Designing an antibody against a DUF982 protein

How do you grip a surface that is both acidic and greasy? The site on this DUF982 domain-containing protein, from the Rhizobium/Agrobacterium group, mixes carboxylates, which are costly to pull out of water, with hydrophobic side chains displayed on helices. A binder has to accommodate both. All structures and binding effects described here are computed, with none measured in the lab.

Target: MSKSWKNPVLISIGEPPVETVIDSVQAASWAMIEDWPLDEGPALDKALHACTGVIEGKRKSEDARAAFVAAAEEAGILVRA

Starting antibody Fv: VH: QVQLVQSGAEVKKPGSSVKVSCKASGGSLFIYGVSWVRQAPGQGLEWMGWIVKFLGATNYAQKFQGRVIITADESSNTAYMELNSLKSEDTAVYYCAKSRGSRPPDGPTIIIGAMRIWGQGTMVTVSS VL: DIVLTQTPLSLPVSLGDQASISCRSSQSVVDSNGNSLFHWYLQKPGQSPKLLIYKASNRFSGVPDRFSGSGSGTDFTLKISRVEAEDLGVYFCSQGDYSGNSTFGAGTKLELK

Co-folded model of the target and the binder:
């Protein structure tokens, strides 16, 4: 069961880009899997592993949020953290 | 710029097994899924299965269930496809490809997306 | 159990012609945003397949704008506005399903008359 983040993350993603609210580990995971603008990156890799760890009950939801923010910065799509 | 480089051509006898490797450079192979697709001489493309390592998920086409094993080794950035109990009909070029996924409208199962980056192919010939 | 039926199986053309290839699916498959999980690939002679169009109508990086995809539900079309020599080869449609599997159409060979 994925918890909502206290502070949602706003990213600009898609074709054409649309500002999208990401408010949970599950939403973040799908954003990275589906239409993420990079096919690779160290921050992207860490964010995917962090999200998986939360889903498995092994990591805190806010740790995955921090990793996702870094991945969005790496991809150049972060609007508001 | 991720590149997929596959192991070399193999000649095998019926009843044996083959294990084809797919090594990525320029990025992690395991951020997304790795699909395996084969093509018999003069024939079309046939999807065999895929692995999404970070989700711990593996799916096989029903035709290959029980004969194919798709695995991933994160330390070497390499995926493998092993096909057992080879028959002459298994003579084909075997490709690996990186895939993304899509969120289903309902239910838990990721939908395989487009195969965006392909390896060069590995010819496997099965003959007596 | 998705079946993809491509038509035609062979499409002879002259350079500069428009070309149209159809693919019909036995089942509609969409993602959570309603996008069709339907894709087109080109395999040139002696090469690996390459992605052309994903999710019915989106051109993959580096694909010329003379290629366009359309369709929804179960009926999809790939069009080439002006065929060039580099476009010759076999075109495959493909679709993912809700079981996490994929399938390919039989292919359409685009060849010179």
């Amino acid at each position: 069961m994925s918890k909502s983040w206290k502070n949602p993350v706003l990213i600009s993603i898609g074709e054409p880009p649309v500002e999208t609210v990401i408010d949970s580990v599950q939403a973040a995971s799908w954003a990275m899997i589906e239409d993420w603008p990079l096919d690779e990156g160290p921050a992207l890799d860490k964010a995917l592993h962090a999200c998986t760890g939360v889903i498995e009950g092994k990591r805190k939801s806010e740790d995955a949020r921090a990793a996702f923010v870094a991945a969005a910065e790496e991809a150049g799509i972060l609007v508001r953290a | 710029q991720v590149q997929l480089v596959q192991s070399g051509a193999e000649v095998k006898k019926p009843g044996s097994s083959v294990k084809v490797s797919c090594k990525a450079s320029g990025g992690s192979l395991f951020i997304y899924g790795v699909s395996w697709v084969r093509q018999a001489p003069g024939q079309g493309l046939e999807w065999m299965g895929w692995i999404v390592k970070f989700l711990g998920a593996t799916n096989y086409a029903q035709k290959f269930q029980g004969r194919v094993i798709i695995t991933a080794d994160e330390s070497s950035n390499t995926a493998y496809m092993e096909l057992n109990s080879l028959k002459s009909e298994d003579t084909a070029v075997y490709y690996c490809a990186k895939s993304r996924g899509s969120r289903p409208p309902d239910g838990p199962t990721i939908i395989i997306g487009a195969m965006r980056i392909w390896g060069q192919g590995t010819m496997v010939t099965v003959s007596s | 159990d998705i079946v993809l039926t491509q038509t035609p199986l062979s499409l002879p053309v002259s350079l500069g012609d428009q070309a149209s290839i159809s693919c019909r699916s036995s089942q509609s498959v969409v993602d959570s945003n309603g996008n069709s999980l339907f894709h087109w690939y080109l395999q040139k002679p002696g090469q690996s397949p390459k992605l052309l169009i994903y999710k019915a109508s989106n051109r993959f990086s580096g694909v010329p704008d003379r290629f366009s995809g359309s369709g929804s539900g179960t009926d999809f079309t790939l069009k080439i506005s002006r065929v060039e020599a580099e476009d010759l080869g076999v075109y495959f449609c493909s679709q993912g399903d809700y079981s996490g599997n994929s399938t390919f159409g039989a292919g359409t060979k685009l060849e010179l008359k």

Binder residues carry HC or LC for heavy or light chain, and unprefixed residues belong to the target. Numbering runs sequentially along each chain. Every mutant is built from, and compared with, the best design so far.

What happens when HC I31Y, HC Y32F, HC F54R and HC R100Y are combined? HC I31 and HC F54 rest on the patch around L48, while HC Y32 and HC R100 hydrogen-bond to the target's backbone. The mutant is predicted to impair binding severely. It cannot be placed reliably on the target, so contacts offer no explanation.

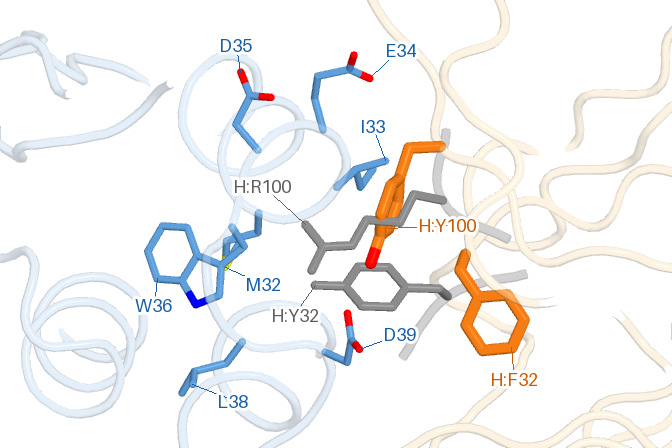
HC R100Y and HC Y32F near M32, E34, L38 and D39, with old side chains gray, new ones orange and target residues blue. In every panel, a dashed line is a polar contact in that particular model; the text follows the consensus of the predictions, so the two can differ.

What does HC R100Y do alone? This CDR-H3 arginine pairs with D39 and hydrogen-bonds to the backbone of E34, W36 and L38. The mutation is predicted to impair binding, again leaving the binding geometry uncertain. Tyrosine probably cannot stand in for a positive group that donates hydrogen bonds in several directions.

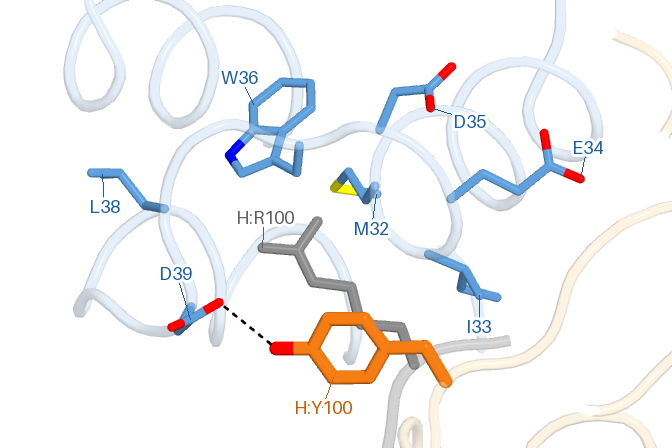
HC R100Y beside E34, W36, L38 and D39.

How about HC F54M, in CDR-H2, where the ring lies against I33 and L48? Predicted binding is essentially unchanged, and phenylalanine stays. Methionine covers the same residues and reaches S29, suggesting that aromaticity is dispensable here.

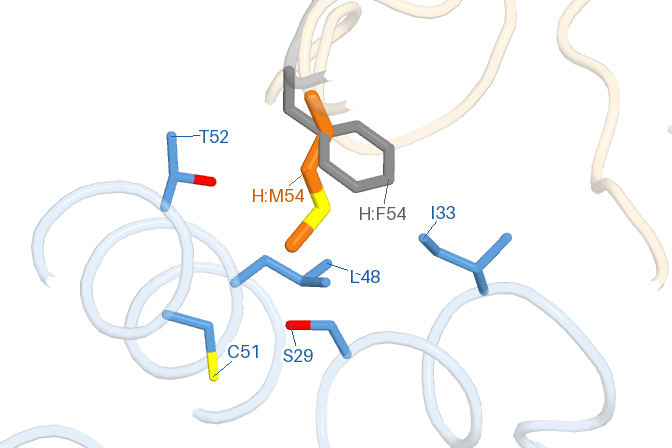
HC F54M near S29, I33 and L48, with the old binder overlaid on the new pose.

What follows from HC Y32R, in CDR-H1? The tyrosine touches I33 and D39 and hydrogen-bonds to the backbone of M32 and L38. This mutation is predicted to improve binding and is kept. Arginine extends the backbone bonding to I33 and D39, while HC S28 and HC K98 pick up E40. Its positive charge likely suits the carbonyls exposed where a helix ends in an acidic loop.

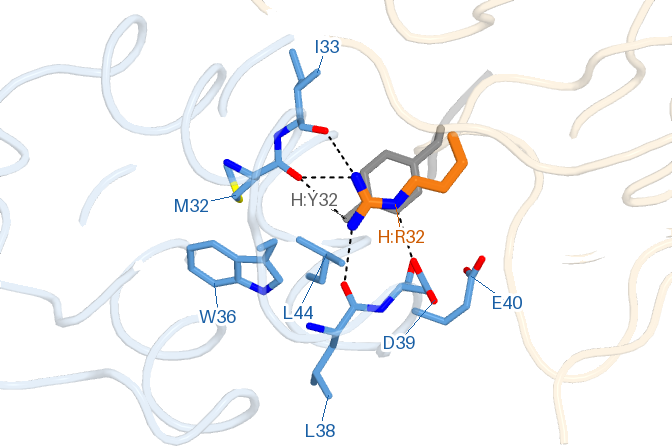
HC Y32R among M32, I33, L38 and D39.

What about HC R103Y, in CDR-H3? The arginine leans on W30, and its backbone bonds to E34. The swap is predicted to impair binding sharply. Tyrosine touches W30 and I33, but the E34 bond disappears and HC I110 loses W30, perhaps because the ring shifts the loop.

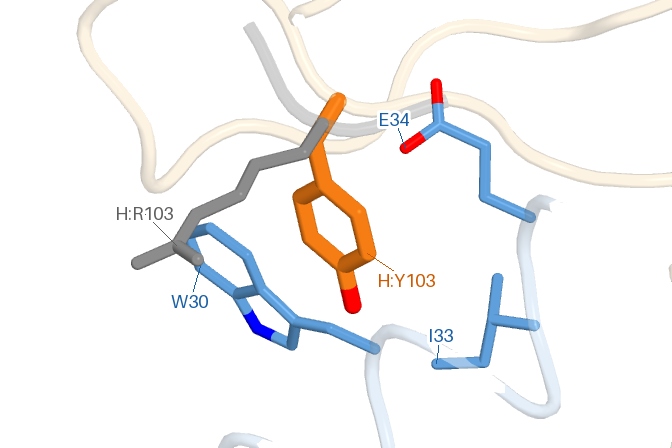
HC R103Y with W30, I33 and E34.

How do HC I31H, HC R100H and HC G101K fare together? HC I31 covers L44, D45 and L48, HC R100 holds the acidic loop, and HC G101 grazes I33 and E34. The set is predicted to impair binding. HC H31 trades L44 and D45 for D39, HC H100 retains only its bond to E34, and the lysine gains nothing. Histidine's shorter reach at HC 100 is a plausible contributor.

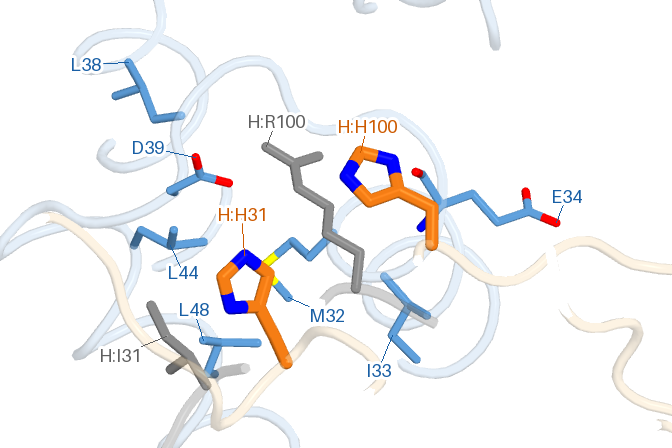
HC I31H and HC R100H near E34, D39, L44 and L48.

What comes of HC G26E, HC R32H and LC K55R? The glycine skims E40, the arginine bonds along the target's backbone, and the CDR-L2 lysine pairs with D35. Together they are predicted to impair binding. The D35 salt bridge survives, but HC E26 sits near the equally negative E40, and HC H32 bonds only to M32. Either could contribute.

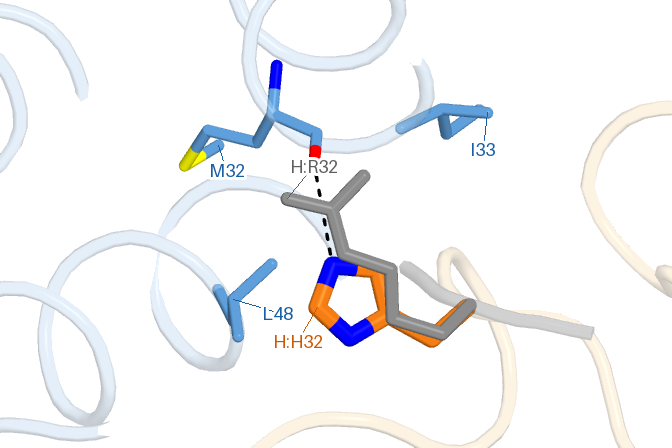
HC R32H near M32, I33 and L48, with the old binder superimposed on the new pose.

And HC F30G, HC I31L and HC R116D? The CDR-H1 pair lines the helix bearing L48 and H49, while HC R116 forms a salt bridge with D39. This mutant is predicted to impair binding greatly. Leucine reaches L48 and H49, but glycine hardly meets the target and aspartate has no lasting partner. Lost packing and reversed charge are both suspects.

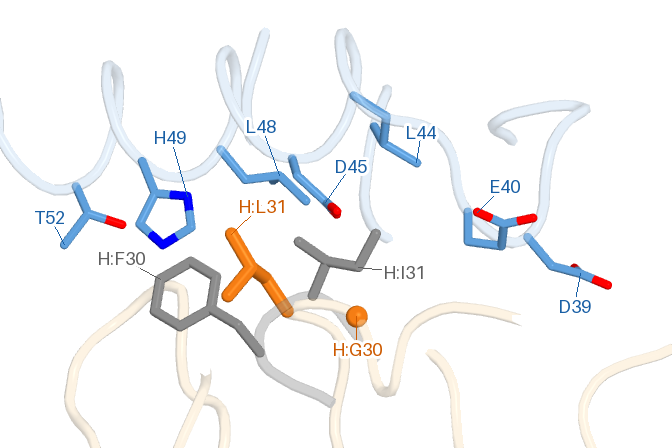
HC I31L and HC F30G facing L44, D45, L48 and H49.

Where do HC L29I, HC F30Y and LC N58R lead? The leucine has no stable target contact, the phenylalanine rests on L48 and H49, and the asparagine brushes E15. They are predicted to improve binding, and all carry forward. HC Y30 preserves the ring's packing and adds a hydrogen bond to T52, LC R58 settles against E15, and HC I29 stays uninvolved. Either new contact may explain the gain.

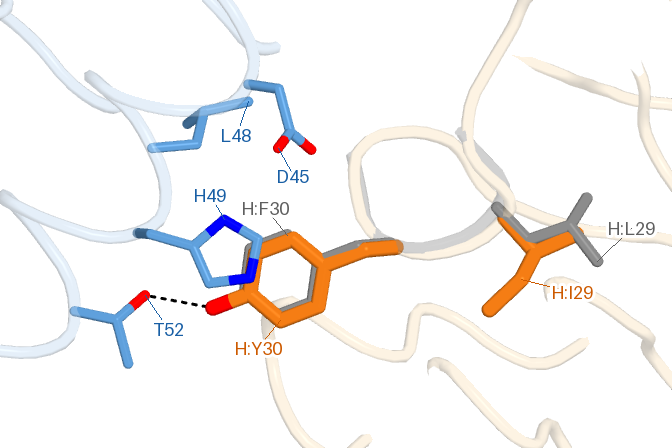
HC F30Y and HC L29I with L48, H49 and T52.

What does HC R103W do to a position that contacts W30 and E34? It is predicted to impair binding heavily. Like tyrosine, tryptophan touches W30 and I33, while the E34 bond and the contact between HC I110 and W30 vanish. Bulky rings seem to fit this spot poorly.

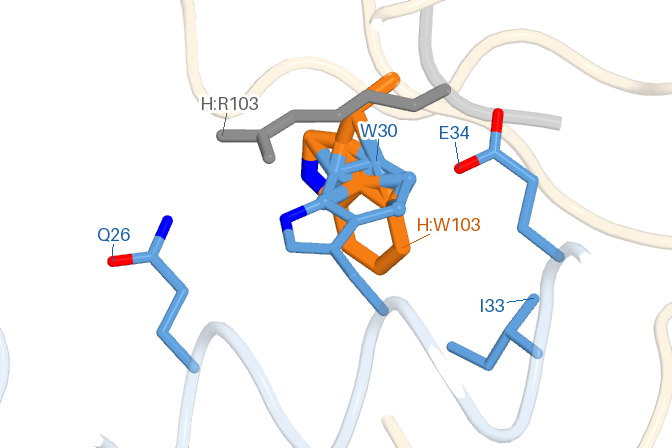
HC R103W beside W30, I33 and E34.

What about HC I31T, HC V52S, HC S102T and LC N33K? HC I31 touches E40, L44, D45 and L48, HC S102 grazes W30 and E34, and the others make no consistent contact. The combination is predicted to improve binding and becomes the best design so far. HC T31 keeps the leucine contacts and hydrogen-bonds to D45, HC T102 bonds to E34, and LC K33 pairs with D35, while HC S52 remains unengaged. E34 also gains a salt bridge with HC R103 and no longer lies close to the negative LC D31. Better partners for the carboxylates probably help, though no mutation can be singled out.

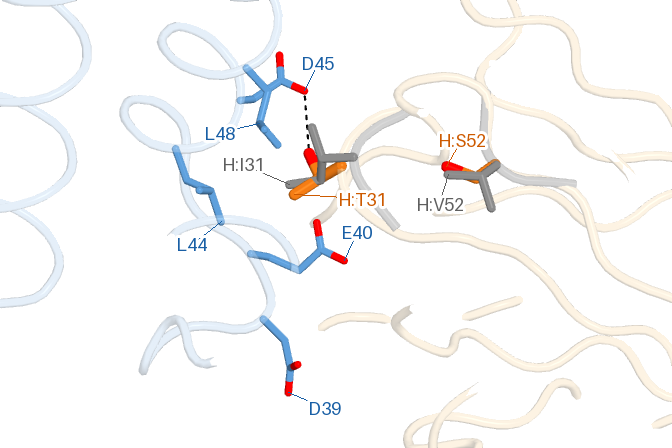
HC I31T and HC V52S with L44, D45 and L48.

How does HC R32P play out, given the arginine's bonds to the backbone of M32, I33, L38 and D39? It is predicted to impair binding drastically. Proline merely touches I33, and nearby HC S28 and HC Y30 lose contacts. Proline cannot donate hydrogen bonds and may also distort CDR-H1.

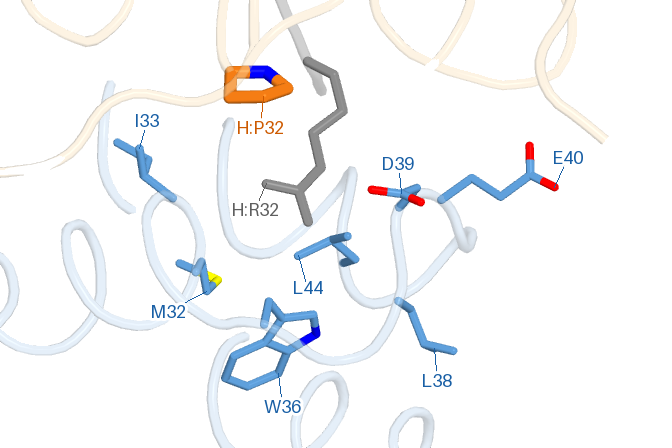
HC R32P near M32, I33, L38 and D39.

What happens with HC G27D, HC S28R, HC R32N and HC R103D? The glycine skims E40, the serine bonds to E40 and D45, HC R32 holds the target's backbone, and HC R103 engages W30 and E34. The mutant is predicted to impair binding severely. No dependable complex emerges, so the cause is unclear, although adding negative charge opposite an acidic site may matter.

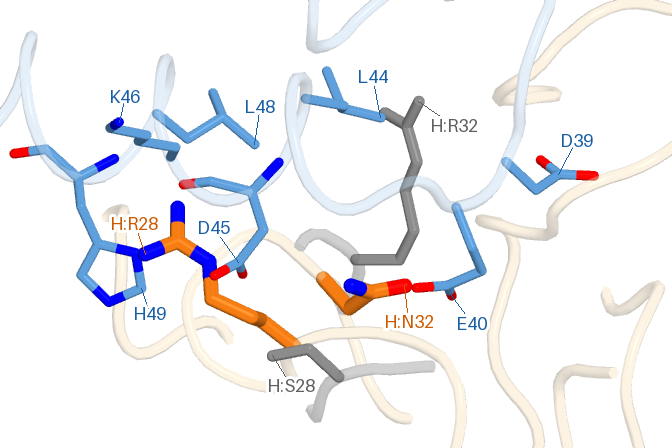
HC R32N and HC S28R near D39, E40 and D45, with the mutant overlaid on the earlier design's pose.

How about HC G27R, HC R32T, HC I110K and LC R58F? In order, the old residues brush E40, bond to the target's backbone, lean on W30 and touch E15. These mutations are predicted to impair binding strongly. HC R27 reaches D45 and H49, and LC F58 keeps E15, but HC T32 disengages and HC K110 scarcely meets W30. The losses apparently outweigh the additions.

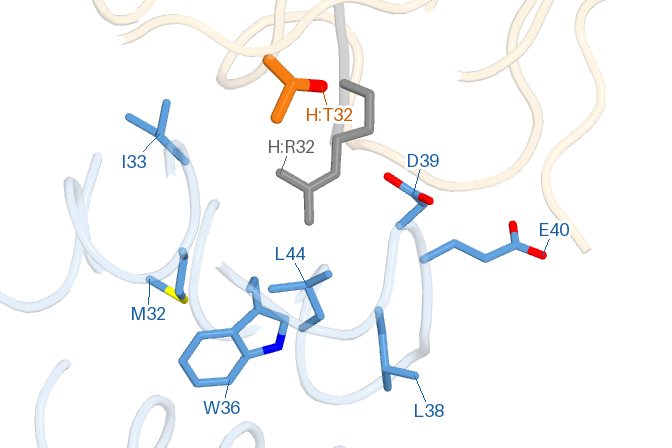
HC R32T with M32, I33, L38 and D39.

What do HC R32E, HC R100L and LC R58A bring? The HC arginines bond to the backbone around the acidic loop, and LC R58 rests on E15. The trio is predicted to impair binding greatly. There is no trustworthy structure to inspect, but removing positive donors while adding a carboxylate is a likely cause.

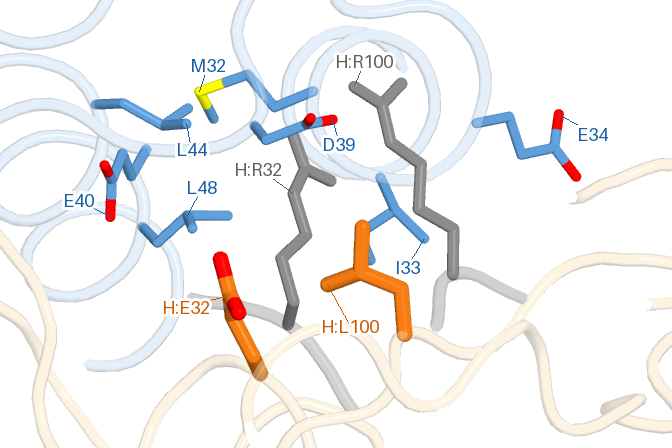
HC R32E and HC R100L near M32, E34 and D39.

Does LC G96P matter, at a CDR-L3 position with no persistent target contact? Predicted binding stays about level, and the mutation is not adopted. Proline makes no lasting contact either, which probably explains the indifference.

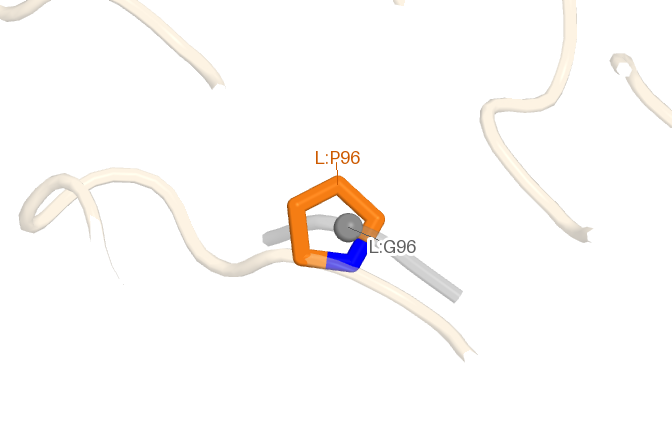
LC G96P, with no target residue close enough to draw.

What results from HC Y30I, HC R32L, HC L55S and HC R103N? HC Y30 contacts L48, H49 and T52, HC R32 holds the backbone, HC L55 covers W30 and I33, and HC R103 engages W30 and E34. The mutant is predicted to impair binding sharply. HC I30 and HC S55 lose contact, HC L32 only grazes the surface, and HC N103 keeps just W30. The damage is plausibly shared.

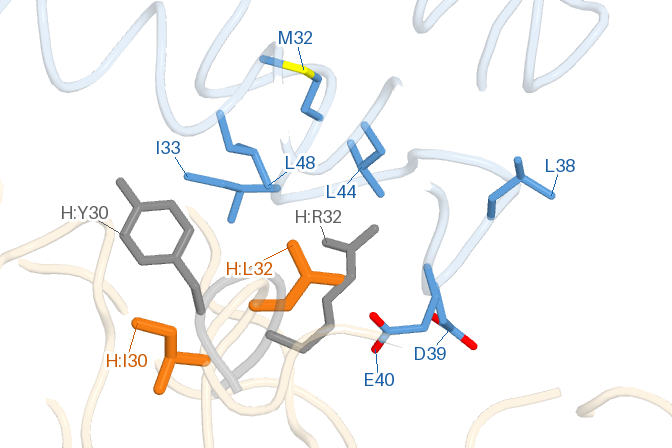
HC R32L and HC Y30I near M32, I33, D39 and L48.

The best design overall carries HC L29I, HC F30Y, HC I31T, HC Y32R, HC V52S, HC S102T, LC N33K and LC N58R. Together they are predicted to improve binding greatly over the start, with a confidently modelled interface.

Final design: VH: QVQLVQSGAEVKKPGSSVKVSCKASGGSIYTRGVSWVRQAPGQGLEWMGWISKFLGATNYAQKFQGRVIITADESSNTAYMELNSLKSEDTAVYYCAKSRGTRPPDGPTIIIGAMRIWGQGTMVTVSS VL: DIVLTQTPLSLPVSLGDQASISCRSSQSVVDSKGNSLFHWYLQKPGQSPKLLIYKASRRFSGVPDRFSGSGSGTDFTLKISRVEAEDLGVYFCSQGDYSGNSTFGAGTKLELK

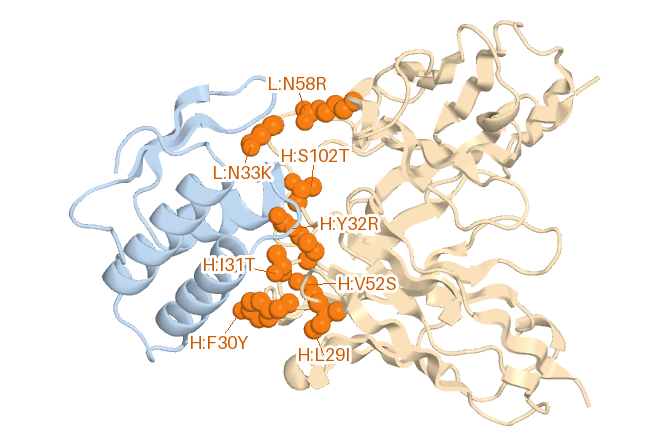
The final complex, with the target pale blue, the binder pale orange and side chains that differ from the start as orange spheres.

Above all, the predictions favor long, positive hydrogen-bond donors around this target's acidic loop. Arginines at HC 32 and HC 100 reach its backbone, and arginine at HC 103 meets W30 and E34. Single mutations support each of these choices. The modelled interface also pairs HC R116 with D39, HC K98 with E40, and LC K33 and LC K55 with D35.

Along the helices, the predictions favor packing combined with a hydroxyl, namely tyrosine at HC 30 and threonines at HC 31 and HC 102, though that evidence comes from combined mutations. Hydrophobic residues at HC 54, HC 55 and HC 110 cover W30, I33 and L48, with methionine tolerated at HC 54. The changes to avoid, by these predictions, are replacing the central arginines, putting bulky rings at HC 103 and, less certainly, stripping away helix packing or placing acidic side chains opposite the target's own.